Mutating a minibinder against a Maf family protein

The target is a Maf family protein from Actinomycetes.

Target sequence: KSILPGEDDDSMLLMGNGEVVGKPGTREAAAQRWKLNSGSTGELLTGHAVVLLRGGTVVDRAAAHLGTTVRFGEPDEAELQAYLDTEEPLHVAGGFTLDGYGGWFIEGVDGDPSSVLGISLPLTRKLLARVGVRVVDLWGGEPAE

Starting binder: EEIILIFGGDLDAREIKLIVFPNDGGKNYYSKYKFYYDNFDFDYDDDEIVDELLELAEEEFDFEDLILQ

The two are predicted to dock like this:
Amino acid sequence: KSILPGEDDDSMLLMGNGEVVGKPGTREAAAQRWKLNSGSTGELLTGHAVVLLRGGTVVDRAAAHLGTTVRFGEPDEAELQAYLDTEEPLHVAGGFTLDGYGGWFIEGVDGDPSSVLGISLPLTRKLLARVGVRVVDLWGGEPAE
Amino acid sequence: EEIILIFGGDLDAREIKLIVFPNDGGKNYYSKYKFYYDNFDFDYDDDEIVDELLELAEEEFDFEDLILQ
């Protein structure tokens, strides 16, 4: 569960013009961002760390970062207005989601697609291995409530 | 008792996700947390990143209480 009061699911997008941006927040900002990104690319930049604790003490650690390229499509004006009407793009850093309405307008992803959806699962597996943990030994866990 | 912490977030992160696995023989539970931080920089080296992430986690929820049981 989120321990913060605000909305979650934000990422930071490095746009083609060099600007790093988060959630647009307004319809006007989301529209402007799509016009800048349409037919172009952005890079979602992520970092990851795995820490092994024993008795409250760090006994091993590993970290890494990566970028994942997003190729934006070119919705026409009517399509963009319809997408903005869903309000989905206002609340996410890239102005889109892959598994929601925005997925119709994304041409592709180069690199690790799980980073676009949250946490890079392949990178996390490698970091877990560096501290001696096989991800399959963690399967079967349930979220605590 | 061993605990596995998994942190993930954007470089220059505004959102950091934390997954906690108790790696204590037969436990079937994990916890997921999200917290926001405007100035975190994932460009640190491995040791600095972990120290900064642990400080952030401890600020948001008494992290040592999650470990001490």

All structures and binding effects described here are computer predictions, not laboratory measurements.

The first variant is I19V+K32R+I67T. In the starting binder, our initial baseline, Ile19 rests against target Ile119, Ile67 meets target Leu53 and Gly56, and Lys32 has no lasting contact. If these mutations are built in, the target is predicted to find a much looser partner. No reliable binding mode emerges. Shrinking both isoleucines may weaken their hydrophobic contacts.

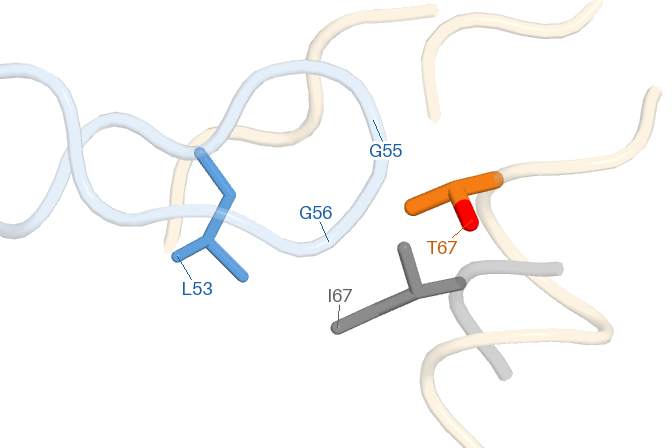
I67T overlaid on the baseline pose near Leu53 and Gly56, with the old side chain gray, the new one orange and target residues blue. These views use one predicted model apiece and draw its polar contacts as dashes; some don't hold up in repeat predictions, and the text doesn't count them.

Next comes E15I+Y36E+F42V. Binder Glu15 lies near the like charge of target Asp9, Phe42 leans on target Gly47, and Tyr36 has no steady partner. The change sharply decreases predicted affinity. Placement becomes uncertain, and losing two aromatic rings may disturb the binder's own packing.

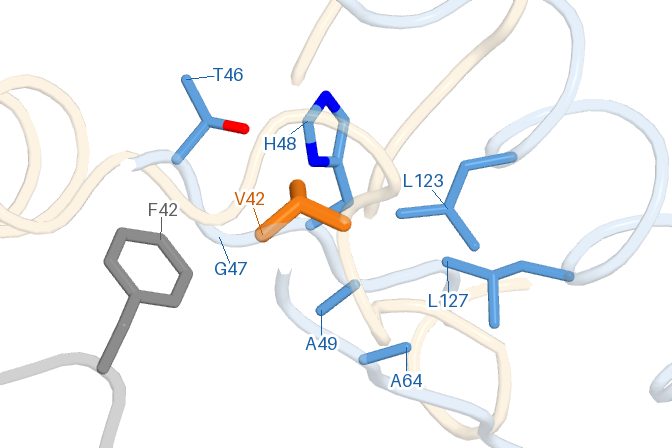
F42V overlaid on the baseline pose near target Thr46, Gly47 and His48.

E15S+F21I removes the same glutamate along with Phe21, which contacts target Leu138. Probably, the pair leaves the binder binding less tightly. The model finds no convincing arrangement, so any relief of charge repulsion seems insufficient.

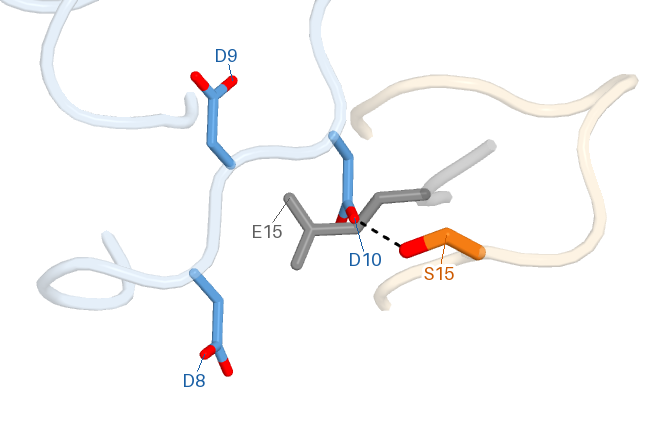
E15S beside target Asp8, Asp9 and Asp10.

R14K+Y36S+F42I revisits Tyr36 and Phe42, the neighbor of target Gly47, and alters Arg14, which grazes target Gly22 and Lys23. The target is expected to find this variant a looser partner. Its position is unresolved, and the same two missing rings are possible causes.

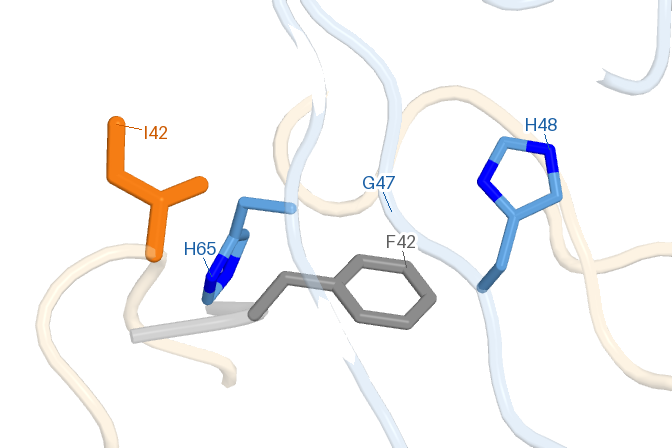
F42I near target Gly47, His48 and His65.

In L5F+G9R+Y30F, binder Leu5 and Gly9 belong to the first strand, whose backbone hydrogen-bonds to target Val51 and Gly47 respectively. Leu5 also covers target Val51 and Leu53, while Tyr30 lies along target Gly141 to Pro143. Together the mutations greatly decrease computed affinity, with no trustworthy pose. Arginine may not fit where glycine pairs with the target, though its effect is not isolated.

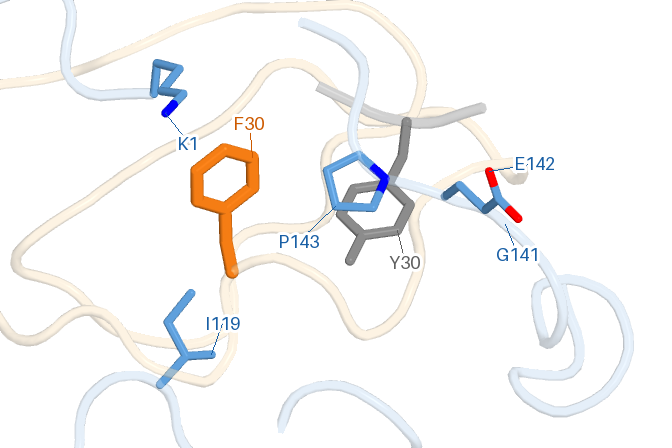
Y30F overlaid on the baseline pose near target Gly141, Glu142 and Pro143.

K34M replaces a lysine that just reaches target Asp8 and Asp9. The model suggests it leaves the binder binding less tightly. Although no clear pose results, this single mutation hints that positive charge is useful beside the acidic patch.

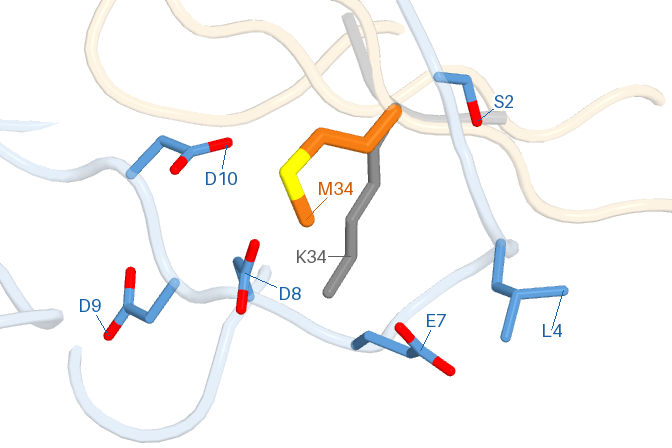
K34M near target Asp8, Asp9 and Asp10.

E15N+Y33D+V50R alters Glu15 near target Asp9, Tyr33 with no regular contact, and Val50, which nestles against target Val51 and Arg61. With these, the target should find a far looser partner, by prediction. The complex is poorly defined, but a new arginine could plausibly repel target Arg61.

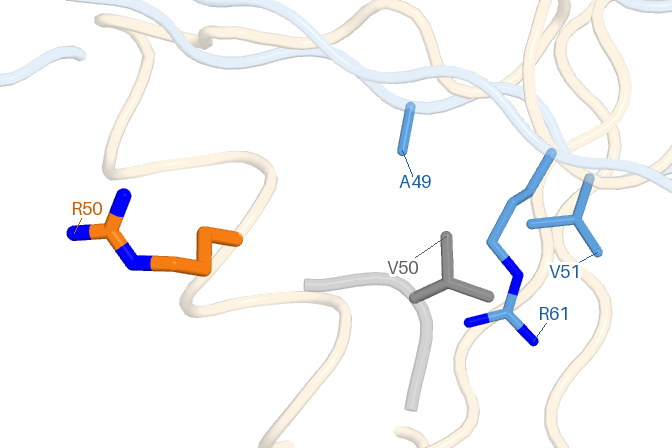
V50R overlaid on the baseline pose near target Ala49, Val51 and Arg61.

F7S changes a residue that meets target Ala49 through both side chain and backbone hydrogen bonding. It decreases modelled affinity by a wide margin and leaves no dependable pose. Serine can make the same backbone bonds, so the ring probably matters, for covering the target or supporting the binder's fold.

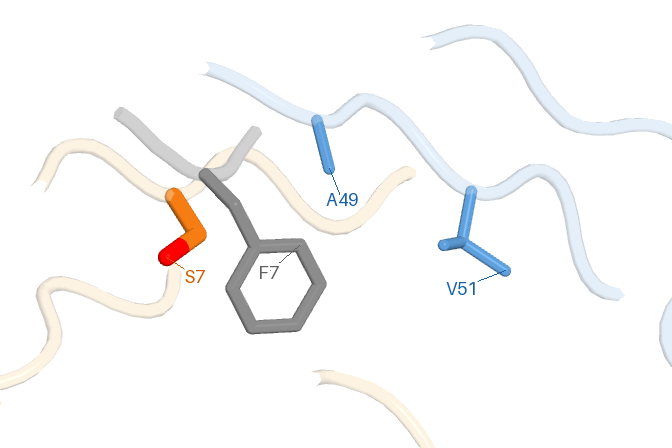
F7S beside target Ala49 and Val51.

R14M+Y36F involves Arg14, in faint contact with target Gly22 and Lys23, and Tyr36, which has no settled contact. Probably, it leaves the binder binding less tightly. The pose is doubtful, and the old contacts do not explain the loss.

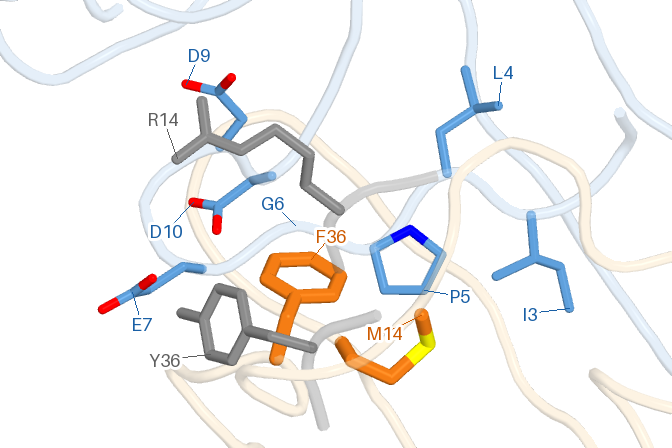
Y36F and R14M with target Ile3 to Glu7, Asp9 and Asp10.

In E2K+F35I, binder Glu2 touches target Leu52 and forms a salt bridge with target Arg54, while Phe35 has no consistent partner. The target is predicted to find a much looser partner here. No credible pose remains, possibly because the charge reversal turns attraction to Arg54 into repulsion.

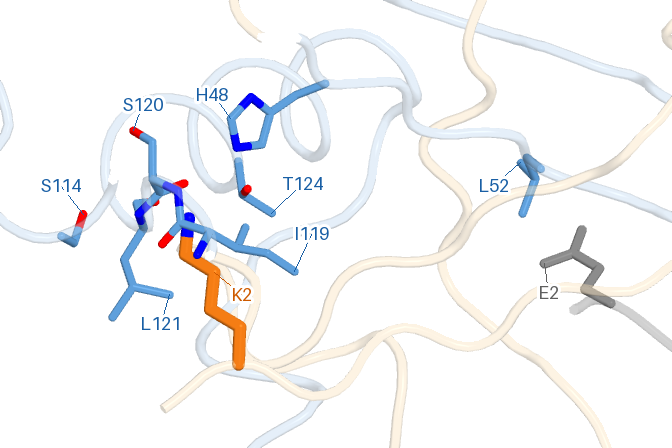
E2K overlaid on the baseline pose, with target residues including His48, Leu52 and Ile119.

L5V+E15R+Y33R changes Leu5 over target Val51 and Leu53, Glu15 near target Asp9, and Tyr33, which lacks a steady contact. The combination steeply decreases predicted affinity, and the binder cannot be placed reliably. Arginine should suit the acidic patch, but the shorter valine or the lost tyrosine may outweigh that.

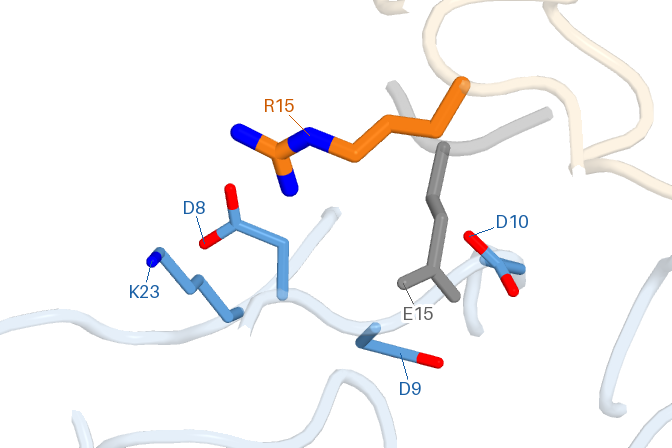
E15R near target Asp8, Asp9, Asp10 and Lys23.

L5M+N28W+Y33D alters Leu5 and Tyr33 again, plus Asn28, whose backbone bonds to target Glu142. In all likelihood, it leaves the binder binding far less tightly, again without a clear pose. Every variant replacing Tyr33 fares badly, hinting at a structural role, but none changes it alone.

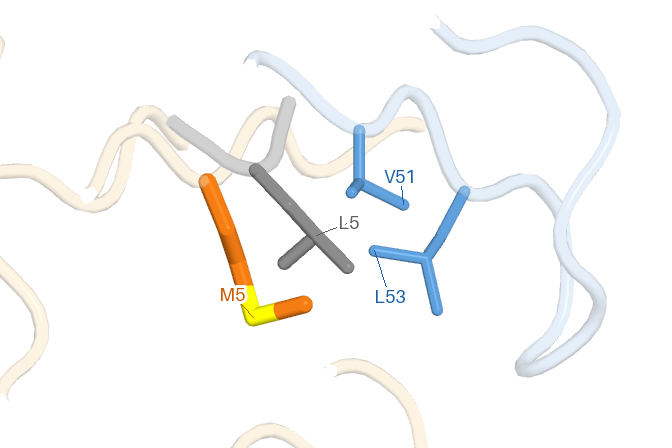
L5M beside target Val51 and Leu53.

Still working from the starting binder, we reach I3Y+D12N. Ile3 shares a backbone hydrogen bond with target Leu53, and Asp12 brushes target Met12. With this pair, the target is expected to find a tighter partner. Tyr3 keeps the backbone bond, and Asn12 settles against target Met12 and Val20. Shedding a negative charge may help near the acidic patch, although either mutation could be responsible. This variant becomes the baseline.

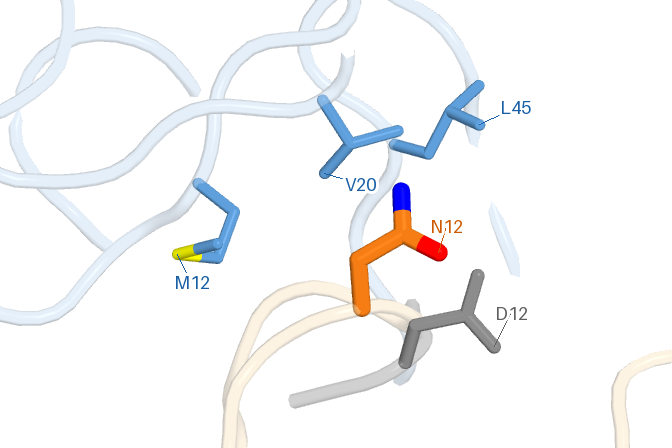
D12N with target Met12, Val20 and Leu45.

G8R adds a side chain where glycine only skims target Gly47, His48 and Ile119. It increases computed affinity. Arg8 lies against target His48, Gly118 and Ile119, forms a salt bridge with Asp9, and hydrogen-bonds to Ser11 and the backbone of Ser115 and Gly118. It apparently fills vacant space with a long side chain whose charged tip finds oxygen partners. The mutation joins the baseline.

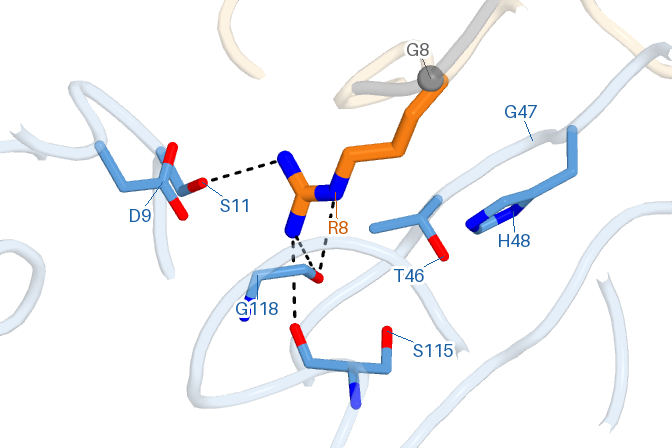
G8R among target Asp9, Ser11, His48, Ser115 and Gly118.

Now consider K34Q+D51N+I67V. In this baseline, Lys34 and Asp51 form salt bridges with target Asp10 and Arg61 respectively, and Ile67 contacts target Leu53 and Gly56. Probably, the set leaves the binder binding less tightly. Gln34 loses its partner, Asn51 manages only a hydrogen bond to Arg61, and Val67 scarcely reaches Leu53. Any of these losses could contribute, and the baseline stands.

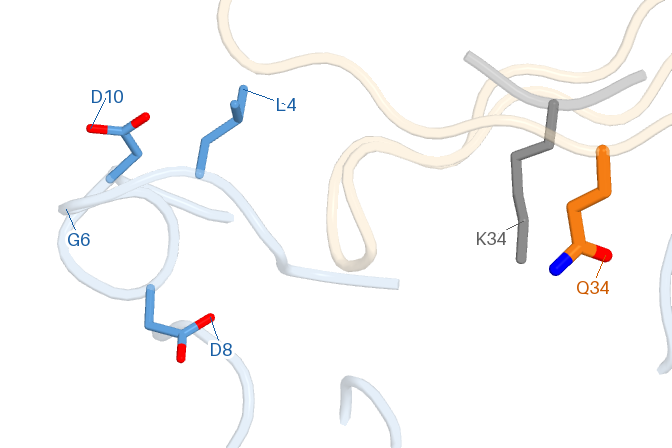
K34Q near target Asp8 and Asp10.

In Y29K+I49M+L68F, binder Tyr29 lies along target Glu142 to Ala144, while Ile49 and Leu68 lightly touch target Ala63 and Gly56 respectively. The target is predicted to find this variant a tighter partner. Met49 reaches target Gly47, Ala64 and His65, Lys29 retains only Ala144, and Phe68 stays marginal. Binder Asp46 also gains a hydrogen bond to target His65. Methionine's longer reach is a plausible but unseparated cause, and all three mutations enter the baseline.

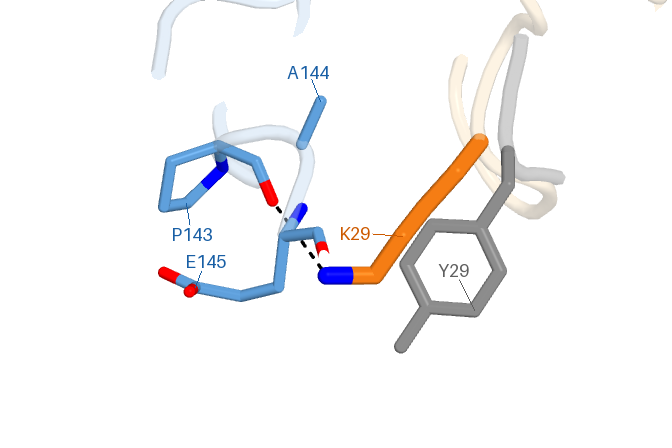
Y29K near target Pro143, Ala144 and Glu145, with the old binder overlaid on the new pose.

K29R replaces the new lysine, which rests on target Ala144. It decreases modelled affinity and is not kept. Arg29 merely grazes target Glu142, and the bond from binder Asp46 to target His65 disappears. With charge conserved, side-chain shape seems to matter.

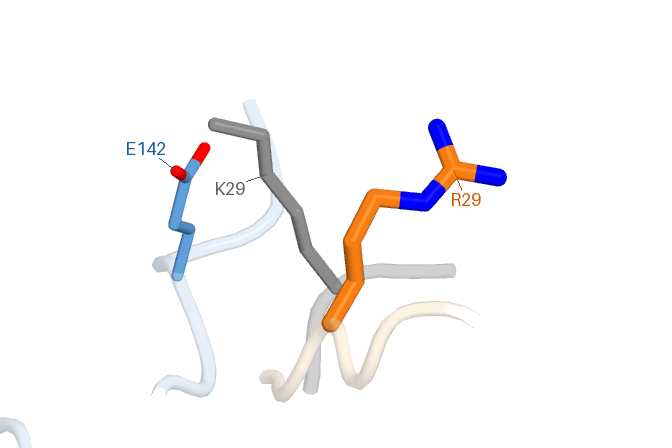
K29R near target Glu142, with the old binder overlaid on the new pose.

L5F+R14K changes Leu5, lying over target Val51 and Leu53, and Arg14, now without a steady contact. Probably, it leaves the binder binding about as tightly. Phe5 keeps the backbone bond to Val51 but rests only on Leu53, and Lys14 finds no partner. Both seem tolerated here, suggesting that their companion mutations caused the earlier losses. The baseline is unchanged.

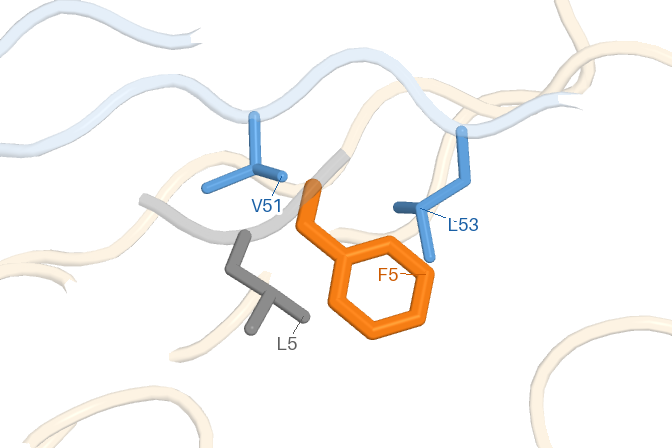
L5F beside target Val51 and Leu53.

The best design overall is therefore I3Y+G8R+D12N+Y29K+I49M+L68F, with a confidently modelled interface and far stronger predicted binding than the start.

Final binder: EEYILIFRGDLNAREIKLIVFPNDGGKNKYSKYKFYYDNFDFDYDDDEMVDELLELAEEEFDFEDLIFQ

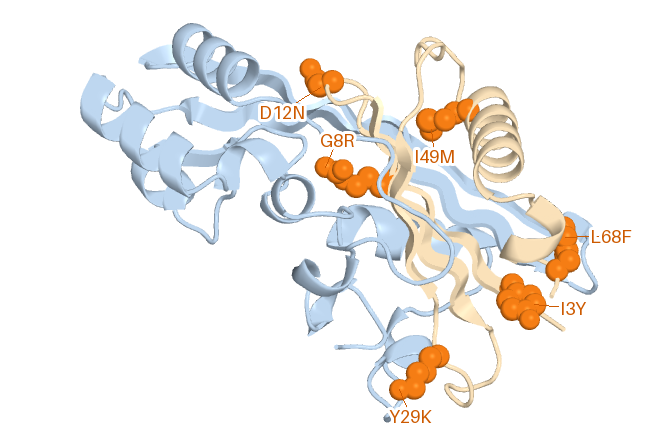
The final complex, with the target pale blue, the binder pale orange and the mutated side chains as orange spheres.

The predictions favor a binder whose first strand pairs, backbone to backbone, with the target from Gly47 to Gly55. That strand wants hydrophobic side chains at binder positions 3 to 7, notably phenylalanine at 7 and leucine or phenylalanine at 5. Arginine at 8 reaches target Ser115 and Gly118, and glycine remains the safest choice at 9.

Around this strand, the favored binder has Ile19 and Phe21 against target Ile119 and Leu138, Met49 beside target His65, and Val50 and Ile67 against target Arg61 and Leu53. The predictions also favor acids at binder positions 2 and 51 for target Arg54 and Arg61, neutral asparagine at 12, lysine over arginine at 29, and lysine at 34 near the acidic patch. They argue against neutralizing or reversing the paired charges, shrinking hydrophobic contacts, and stripping out binder aromatics such as Tyr33 and Tyr36, though much of that evidence comes from combined mutations.